Editing a minibinder against a UBX domain-containing protein

The surface this binder covers is centred on a short helix of a UBX domain-containing protein from Haemonchus placei. Leucine, tryptophan and isoleucine side chains give the helix a hydrophobic patch, and around it runs a polar, largely acidic rim that takes in a strand edge and neighbouring loops. Every structure and effect described here is a prediction, and none rests on a binding measurement.

The target sequence, which may be one domain of the protein, is: MCISRRGGLIFFICFFKEARKAKASGLPPPEASAPTQASSSPAPKTEYKEAMIQVRLPSGQAVRQSFGASEPLSAVRLWLEINHSDGTPFSLLMPFPRKLMTDEDYDKPLKELGLVPSANFVMTR

The starting design, a helical minibinder of 87 residues, is: SNRRHWRILIRIFRQIAKIAGRFRREMRRFKRRFKRNAGESEESIRELAEELRRIVKEMLKKSGKSQRRPLRRKYRYLEKLLRKMDQ

Predicted complex (target, then binder):
């Protein structure tokens, strides 16, 4: 029942118990995605040790998750396979610049791929 | 069939191996077993997933801060995988 289609948030035993950072405006904390103001604002000067990864699913829905900058891209793929895929083969496409991620890329850490502090993908079949 | 579950389990296994150097050889051995036994019964896959879950629990006891979050995430993925196989 907890993995029924009703809500991909059923794996709530993690910190994502339906609290997808439910933010109102449908936008997670904006500062997490782009540290463009990291130098100007009196914001926290935390270096980007994490990446906010957004993936557009074939349904049109966008899902987001933070990953450590040293984690491999395959961690992102695994997250999608577990939480947002029914087992159908899929690929990750970076839409700009346009690049279809390869097996070689999946073993590289997010920071090496230039995906820190944030990146967008499209799940394709 | 069980190919999806095989692939997920191998991927979790590889990521855990990257975190724990001591277990890297053991996990390569397990990966070779998975490939050789592709199409094995769901029960065999469940047993391996349960064993891997136990290993991750042990690794969590030894992990530092930077690895604890990724390891805890892998533990949850294994629990979800096991649940899917029960359905």
């Amino acid at each position: 029942m907890c993995i029924s289609r009703r809500g991909g948030l059923i794996f709530f035993i993690c910190f994502f118990k339906e609290a997808r950072k439910a933010k109102a405006s449908g936008l997670p904390p904006p500062e997490a995605s782009a540290p463009t103001q990291a130098s100007s604002s009196p914001a926290p000067k935390t270096e980007y040790k994490e990446a906010m990864i957004q993936v557009r699913l074939p349904s049109g829905q966008a899902v987001r998750q933070s990953f450590g900058a040293s984690e491999p891209l395959s961690a992102v793929r695994l997250w999608l396979e577990i939480n947002h895929s029914d087992g159908t083969p899929f690929s990750l496409l970076m839409p700009f610049p346009r690049k279809l991620m390869t097996d070689e890329d999946y073993d590289k850490p997010l920071k090496e791929l230039g995906l820190v502090p944030s990146a967008n993908f499209v799940m394709t079949r | 069939s069980n190919r999806r579950h095989w692939r997920i389990l191998i991927r979790i296994f590889r990521q855990i191996a990257k975190i724990a150097g001591r277990f890297r050889r053991e996990m390569r051995r397990f990966k070779r077993r998975f490939k050789r036994n592709a199409g094995e019964s769901e029960e065999s896959i469940r047993e391996l997933a349960e064993e891997l879950r136990r290993i991750v629990k042990e690794m969590l006891k030894k992990s530092g801060k930077s690895q604890r979050r990724p390891l805890r995430r892998k533990y949850r993925y294994l629990e979800k995988l096991l649940r899917k196989m029960d359905q």

The binder lays its first and fourth helices against this surface. Its Ile8, Ile12, Lys74 and Tyr77 cover the patch formed by target Leu78, Trp79 and Ile82, while other lysines and arginines reach out to the rim. Each mutant is made from, and compared with, the best design so far, which is called the reference.

The first mutant is Arg73Lys, in the fourth helix. Binder Arg73 hydrogen-bonds to the backbone of target Ser66, lies against target Phe67 and forms a salt bridge with target Glu71. Predicted affinity falls, and the starting design remains the reference. The mutant cannot be placed reliably on the target, so its contacts are unknown. Lysine keeps the charge, which suggests that the flat guanidinium group, able both to stack and to donate hydrogen bonds, is what suits this strand edge.

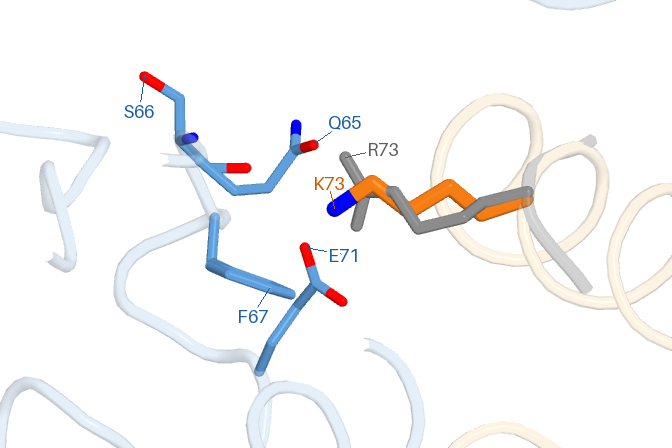
Arg73Lys beside target Gln65, Ser66, Phe67 and Glu71, with the old side chain in gray, the new one in orange and target residues in blue. Only one of the repeated predictions is pictured each time, with dashes for its possible hydrogen bonds; the text follows the consensus of the predictions, so the two can differ.

Lys74Glu changes the next residue along, whose side chain rests on target Leu78. The edit is expected to hurt and is dropped. No dependable model of the complex emerges, but glutamate offers less aliphatic chain to the leucine and brings a negative charge near target Glu71, either of which could be responsible.

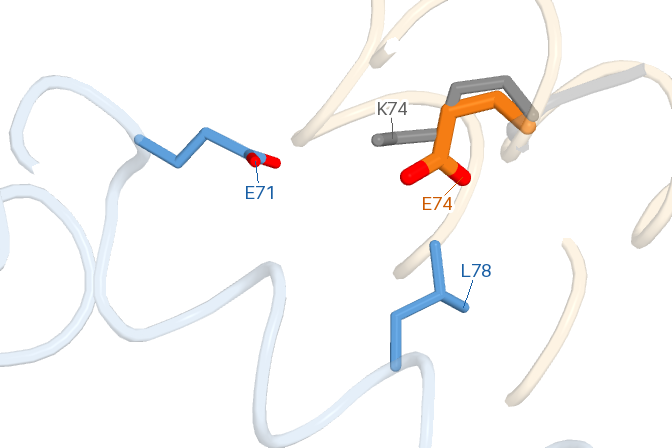
Lys74Glu with target Glu71 and Leu78.

Ile8Ala/Lys84Arg alters residues that meet target Ile82 from different helices: binder Ile8 packs against it, and binder Lys84 hydrogen-bonds to its backbone. The pair is predicted to weaken binding, so neither edit is kept. The binder's position becomes uncertain. Alanine probably leaves the hydrophobic patch less well covered, although its effect cannot be separated from that of the arginine.

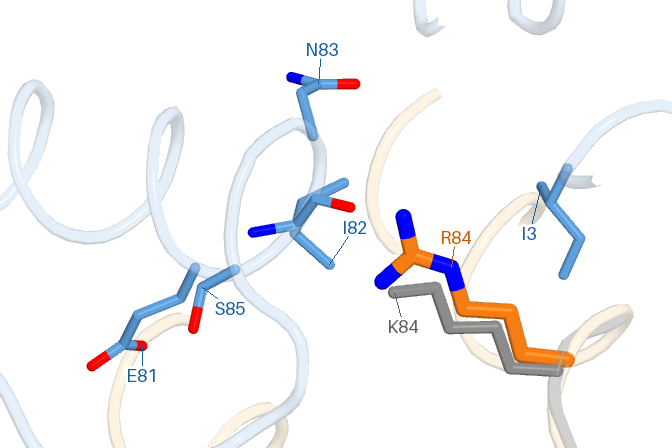
Lys84Arg with target Glu81, Ile82, Asn83 and Ser85.

In Arg4His/Glu42Arg, one edit lies at the interface and one outside it. Binder Arg4 hydrogen-bonds to the backbone of target Ser85 and lies over target Asp86 and Gly87, whereas binder Glu42, in the third helix, has no lasting contact with the target. Predicted affinity rises, and this mutant becomes the reference. His4 gives up the hydrogen bond but stays against the same loop, the binder shifts, and its Ile8 now also touches target Glu81. A compact ring may let the first helix settle better, or the added positive charge at position 42 may suit the acidic rim from a distance. The pair does not tell us which.

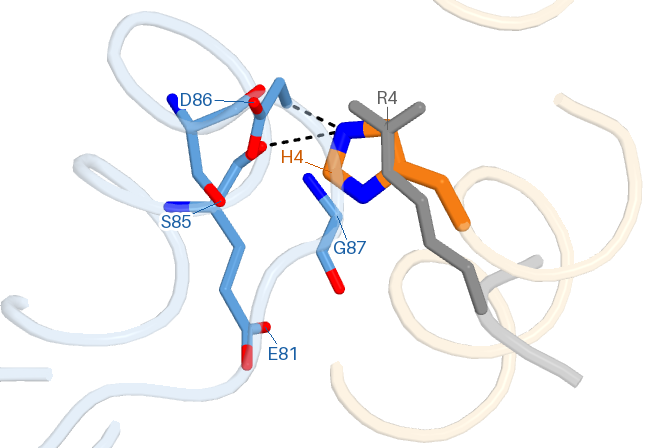
Arg4His with target Glu81, Ser85, Asp86 and Gly87.

Tyr77Phe removes the hydroxyl from the binder ring that sits on target Leu78, Trp79 and Ile82. Predicted affinity falls sharply, and the tyrosine stays. The mutant has no well-defined binding arrangement. Packing alone does not explain so large a loss, since phenylalanine has the same ring. The hydroxyl may suit the polar border near target Asn83, but no hydrogen bond is evident to support that idea.

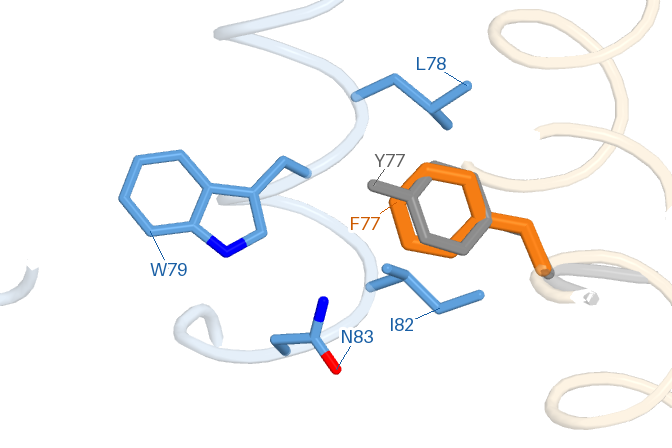
Tyr77Phe with target Leu78, Trp79, Ile82 and Asn83.

Arg69Ser/Arg73Ser shortens two binder side chains a helical turn apart. Arg69 pairs with target Glu50, and Arg73 engages target Ser66, Phe67 and Glu71. Together the edits are expected to hurt badly, and both are discarded. There is no trustworthy complex to inspect, but serine is uncharged and presumably too short to reach those partners.

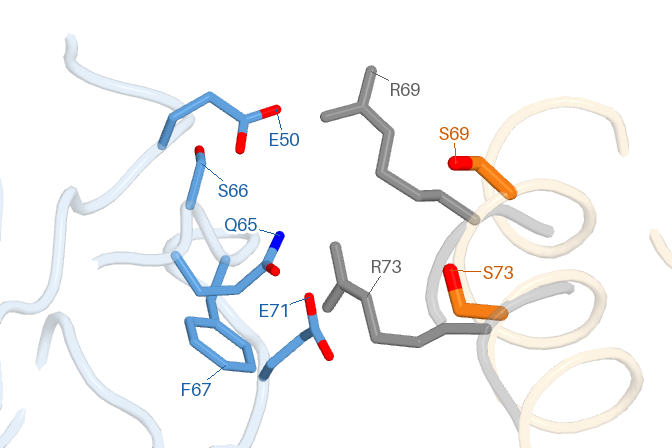
Arg69Ser/Arg73Ser with target Glu50, Gln65, Ser66, Phe67 and Glu71.

Lys18Arg/Tyr77Phe involves both contact helices. Binder Lys18 forms a salt bridge with target Asp107, and Tyr77 covers the central patch. The combination is predicted to weaken binding greatly, leaving the reference unchanged. Where the binder sits is unresolved. Because Tyr77Phe alone gives a similar result, this mutant says little about arginine at position 18.

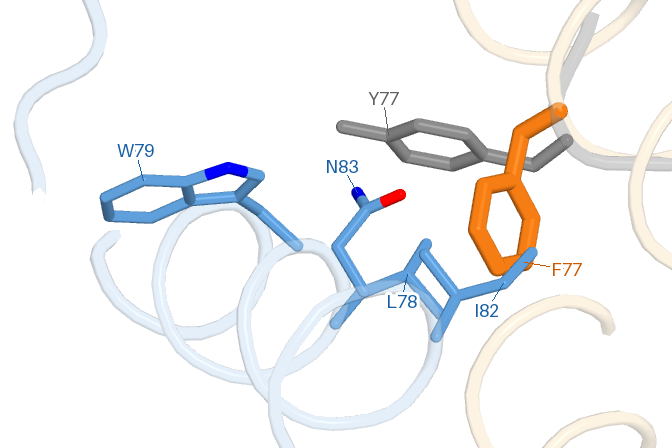
The Tyr77Phe edit of Lys18Arg/Tyr77Phe, with target Leu78, Trp79, Ile82 and Asn83.

Gln15Asn takes one methylene out of an amide side chain in the first helix. Binder Gln15 hydrogen-bonds to the side chain and backbone of target Ser74 and touches target Ala75. The edit is expected to help, and it enters the reference. Asn15 keeps the bond to the Ser74 side chain and the packing against Ala75, while its backbone partner changes to Ala75. The binder shifts again, bringing its Lys18 onto target Pro72 and costing its Lys84 the bond to target Ile82. The shorter amide plausibly allows a closer fit at the start of the target helix.

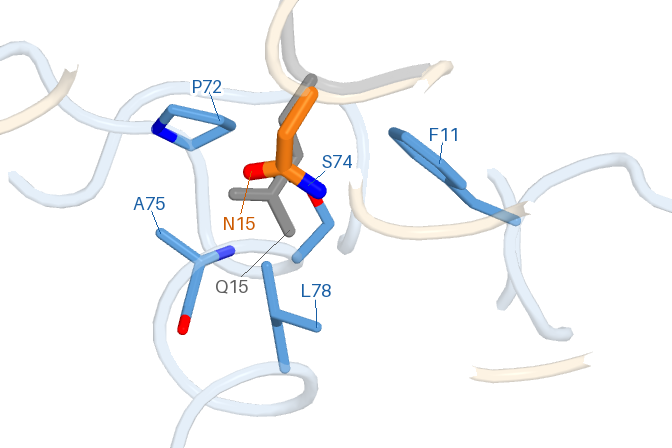
Gln15Asn with target Pro72, Ser74, Ala75 and Leu78.

Tyr77Phe is now made in this shifted reference, where the tyrosine still contacts target Leu78, Trp79 and Ile82. A steep fall in predicted affinity follows, and the edit is set aside. The mutant finds no convincing placement, so the apparent need for the hydroxyl survives the change in seating.

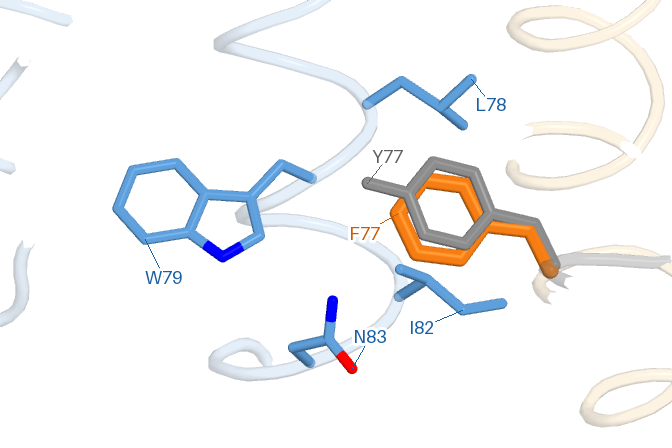
Tyr77Phe in the Asn15 binder, with target Leu78, Trp79, Ile82 and Asn83.

Ser66Asp/Pro70Ile changes the beginning of the fourth helix. Binder Ser66 makes no persistent target contact, and binder Pro70 leans on target Glu71. The pair is predicted to strengthen binding, and both edits are carried forward. Asp66 stays clear of the target and Ile70 takes over the packing on Glu71. Elsewhere, binder Lys84 regains its bond to the target Ile82 backbone, and binder Arg73 leaves target Phe67. Replacing proline may regularize the helix, and aspartate is often favorable near a helix amino terminus, so either edit could contribute.

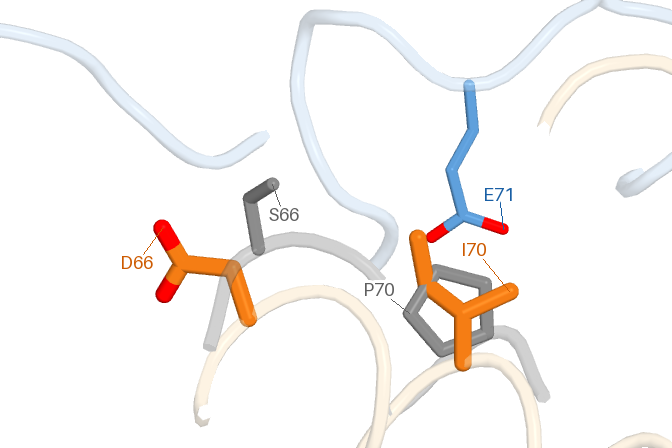
Ser66Asp/Pro70Ile with target Glu71.

Lys18Arg is next made alone, replacing a lysine that touches target Pro72 and pairs with target Asp107. Predicted affinity rises, making this the new reference. Arg18 remains on Pro72 but hydrogen-bonds to the backbone of Asp107 in place of the salt bridge. Its longer reach and broader head probably fit this spot better. The loss with Lys18Arg/Tyr77Phe is therefore most likely due to the phenylalanine.

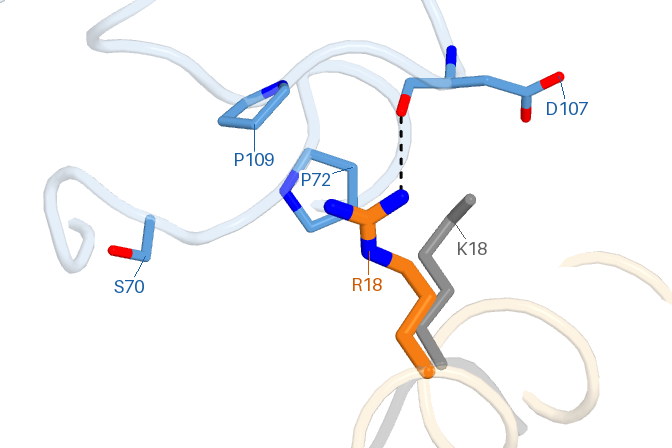
Lys18Arg with target Ser70, Pro72, Asp107 and Pro109.

Phe23His/Tyr77Phe combines an edit in a binder loop, where Phe23 has no stable target contact, with removal of the hydroxyl over the central patch. This is expected to hurt severely, and neither edit is retained. The complex is too uncertain to read. Tyr77Phe could account for the whole loss, leaving the effect of His23 unknown.

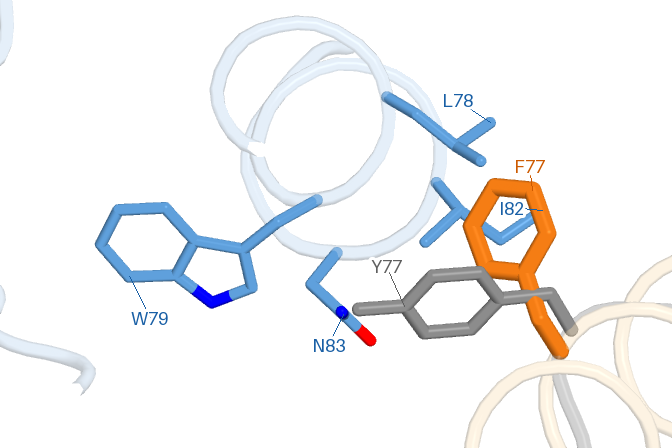
The Tyr77Phe edit of Phe23His/Tyr77Phe, with target Leu78, Trp79, Ile82 and Asn83.

Asp66Glu/Tyr77Phe lengthens a binder acid that has no regular target partner and changes the ring lying on target Leu78, Trp79 and Ile82. Predicted affinity falls, so the reference stands. Here the complex can be read: Phe77 touches the same residues as the tyrosine, and binder Arg73 gains a salt bridge to target Glu71 that the current reference lacks. These contacts do not explain the loss, though it agrees with the earlier preference for tyrosine.

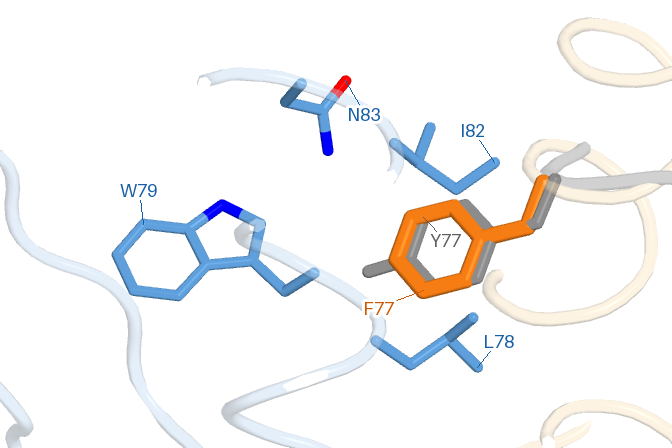
The Tyr77Phe edit of Asp66Glu/Tyr77Phe, with target Leu78, Trp79, Ile82 and Asn83.

Glu58Arg/Tyr77Phe joins the same edit on the central patch to a charge reversal in the third helix, where binder Glu58 does not consistently touch the target. Binding is predicted to weaken, and the mutant is not kept. Arg58 finds no steady partner, Phe77 preserves the ring's packing, and binder Arg73 again pairs with target Glu71. The missing hydroxyl is the likeliest common cause, but the contacts do not show why these two mutants lose less than the other Phe77 designs.

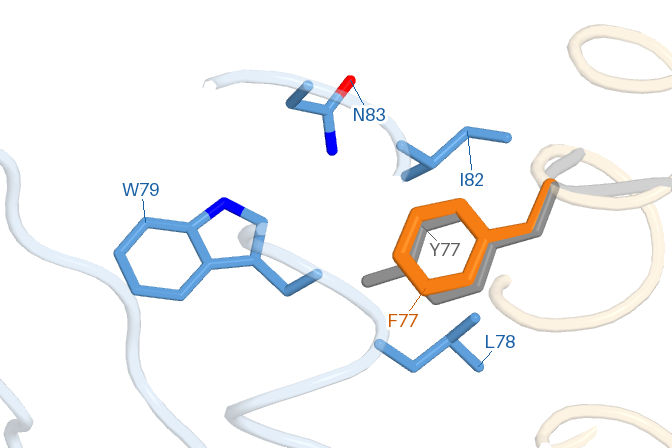
The Tyr77Phe edit of Glu58Arg/Tyr77Phe, with target Leu78, Trp79, Ile82 and Asn83.

Gln67Ser/Arg69Gln replaces binder Gln67, which has no settled target contact, and binder Arg69, the salt-bridge partner of target Glu50. The edits are expected to hurt and are left behind. Neither new residue engages the target steadily, although binder Arg73 picks up target Glu71. Losing the charge pair with Glu50 is the simplest explanation and fits the Arg69Ser/Arg73Ser result, but position 69 is not isolated in either mutant.

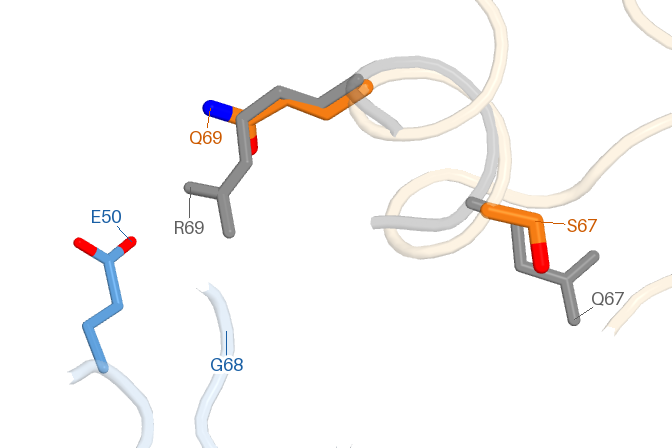
Gln67Ser/Arg69Gln with target Glu50 and Gly68.

Leu81Trp/Lys84Ile edits the far end of the fourth helix, where binder Leu81 only grazes target Ile82 and binder Lys84 hydrogen-bonds to that residue's backbone. Predicted affinity falls a long way, and the reference is retained. No reliable bound arrangement is found. An isoleucine side chain cannot donate the hydrogen bond, and tryptophan may be too bulky for the space; either could be at fault.

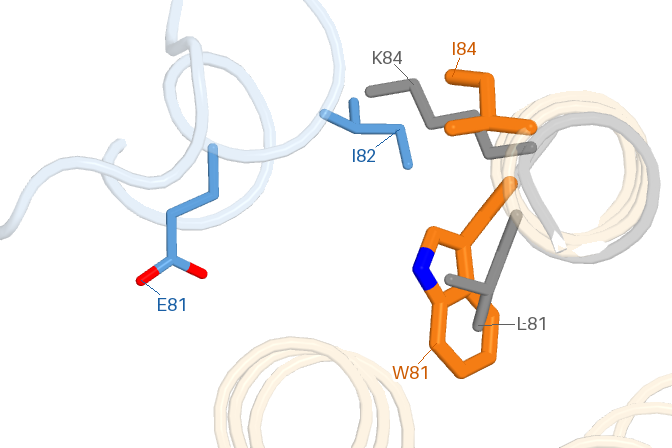
Leu81Trp/Lys84Ile with target Glu81 and Ile82.

The best design overall is Arg4His/Gln15Asn/Lys18Arg/Glu42Arg/Ser66Asp/Pro70Ile. Its interface is modelled with confidence, and its predicted affinity is far above that of the starting design.

Its sequence is: SNRHHWRILIRIFRNIARIAGRFRREMRRFKRRFKRNAGESRESIRELAEELRRIVKEMLKKSGKDQRRILRRKYRYLEKLLRKMDQ

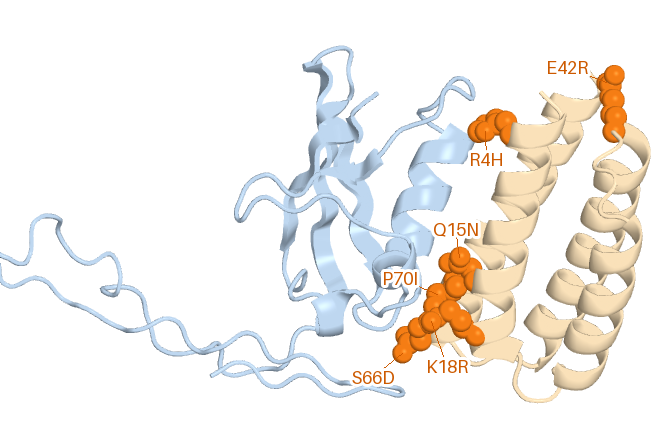
The whole final complex, with the target in pale blue, the binder in pale orange and the side chains that differ from the start as orange spheres.

For this target, the predictions favor a binder that covers the hydrophobic patch and meets its rim with polar, mostly basic side chains. The centre calls for tyrosine at binder position 77, lying on target Leu78, Trp79 and Ile82, flanked by binder Ile8, Ile12, Lys74 and Lys80. In the final model, Lys74 also pairs with target Glu71, and Lys80 hydrogen-bonds to target Asn83. Along the first helix, single edits support a short amide at position 15 for target Ser74 and arginine at position 18 for target Pro72 and Asp107, while the unedited binder Arg11 pairs with target Glu81. Along the fourth, the favored design has Arg69 for target Glu50, Arg73 for the strand edge at target Ser66, and Lys84 for the backbone of target Ile82. Binder His4 and Ile70 fit at the margins, though each shares its credit with a partner edit outside the interface.

The predictions argue most consistently against phenylalanine at binder position 77. They also disfavor lysine at 73 and glutamate at 74 and, on the weaker evidence of paired edits, trimming Ile8, neutralizing Arg69 and Arg73, or placing tryptophan at 81 with isoleucine at 84.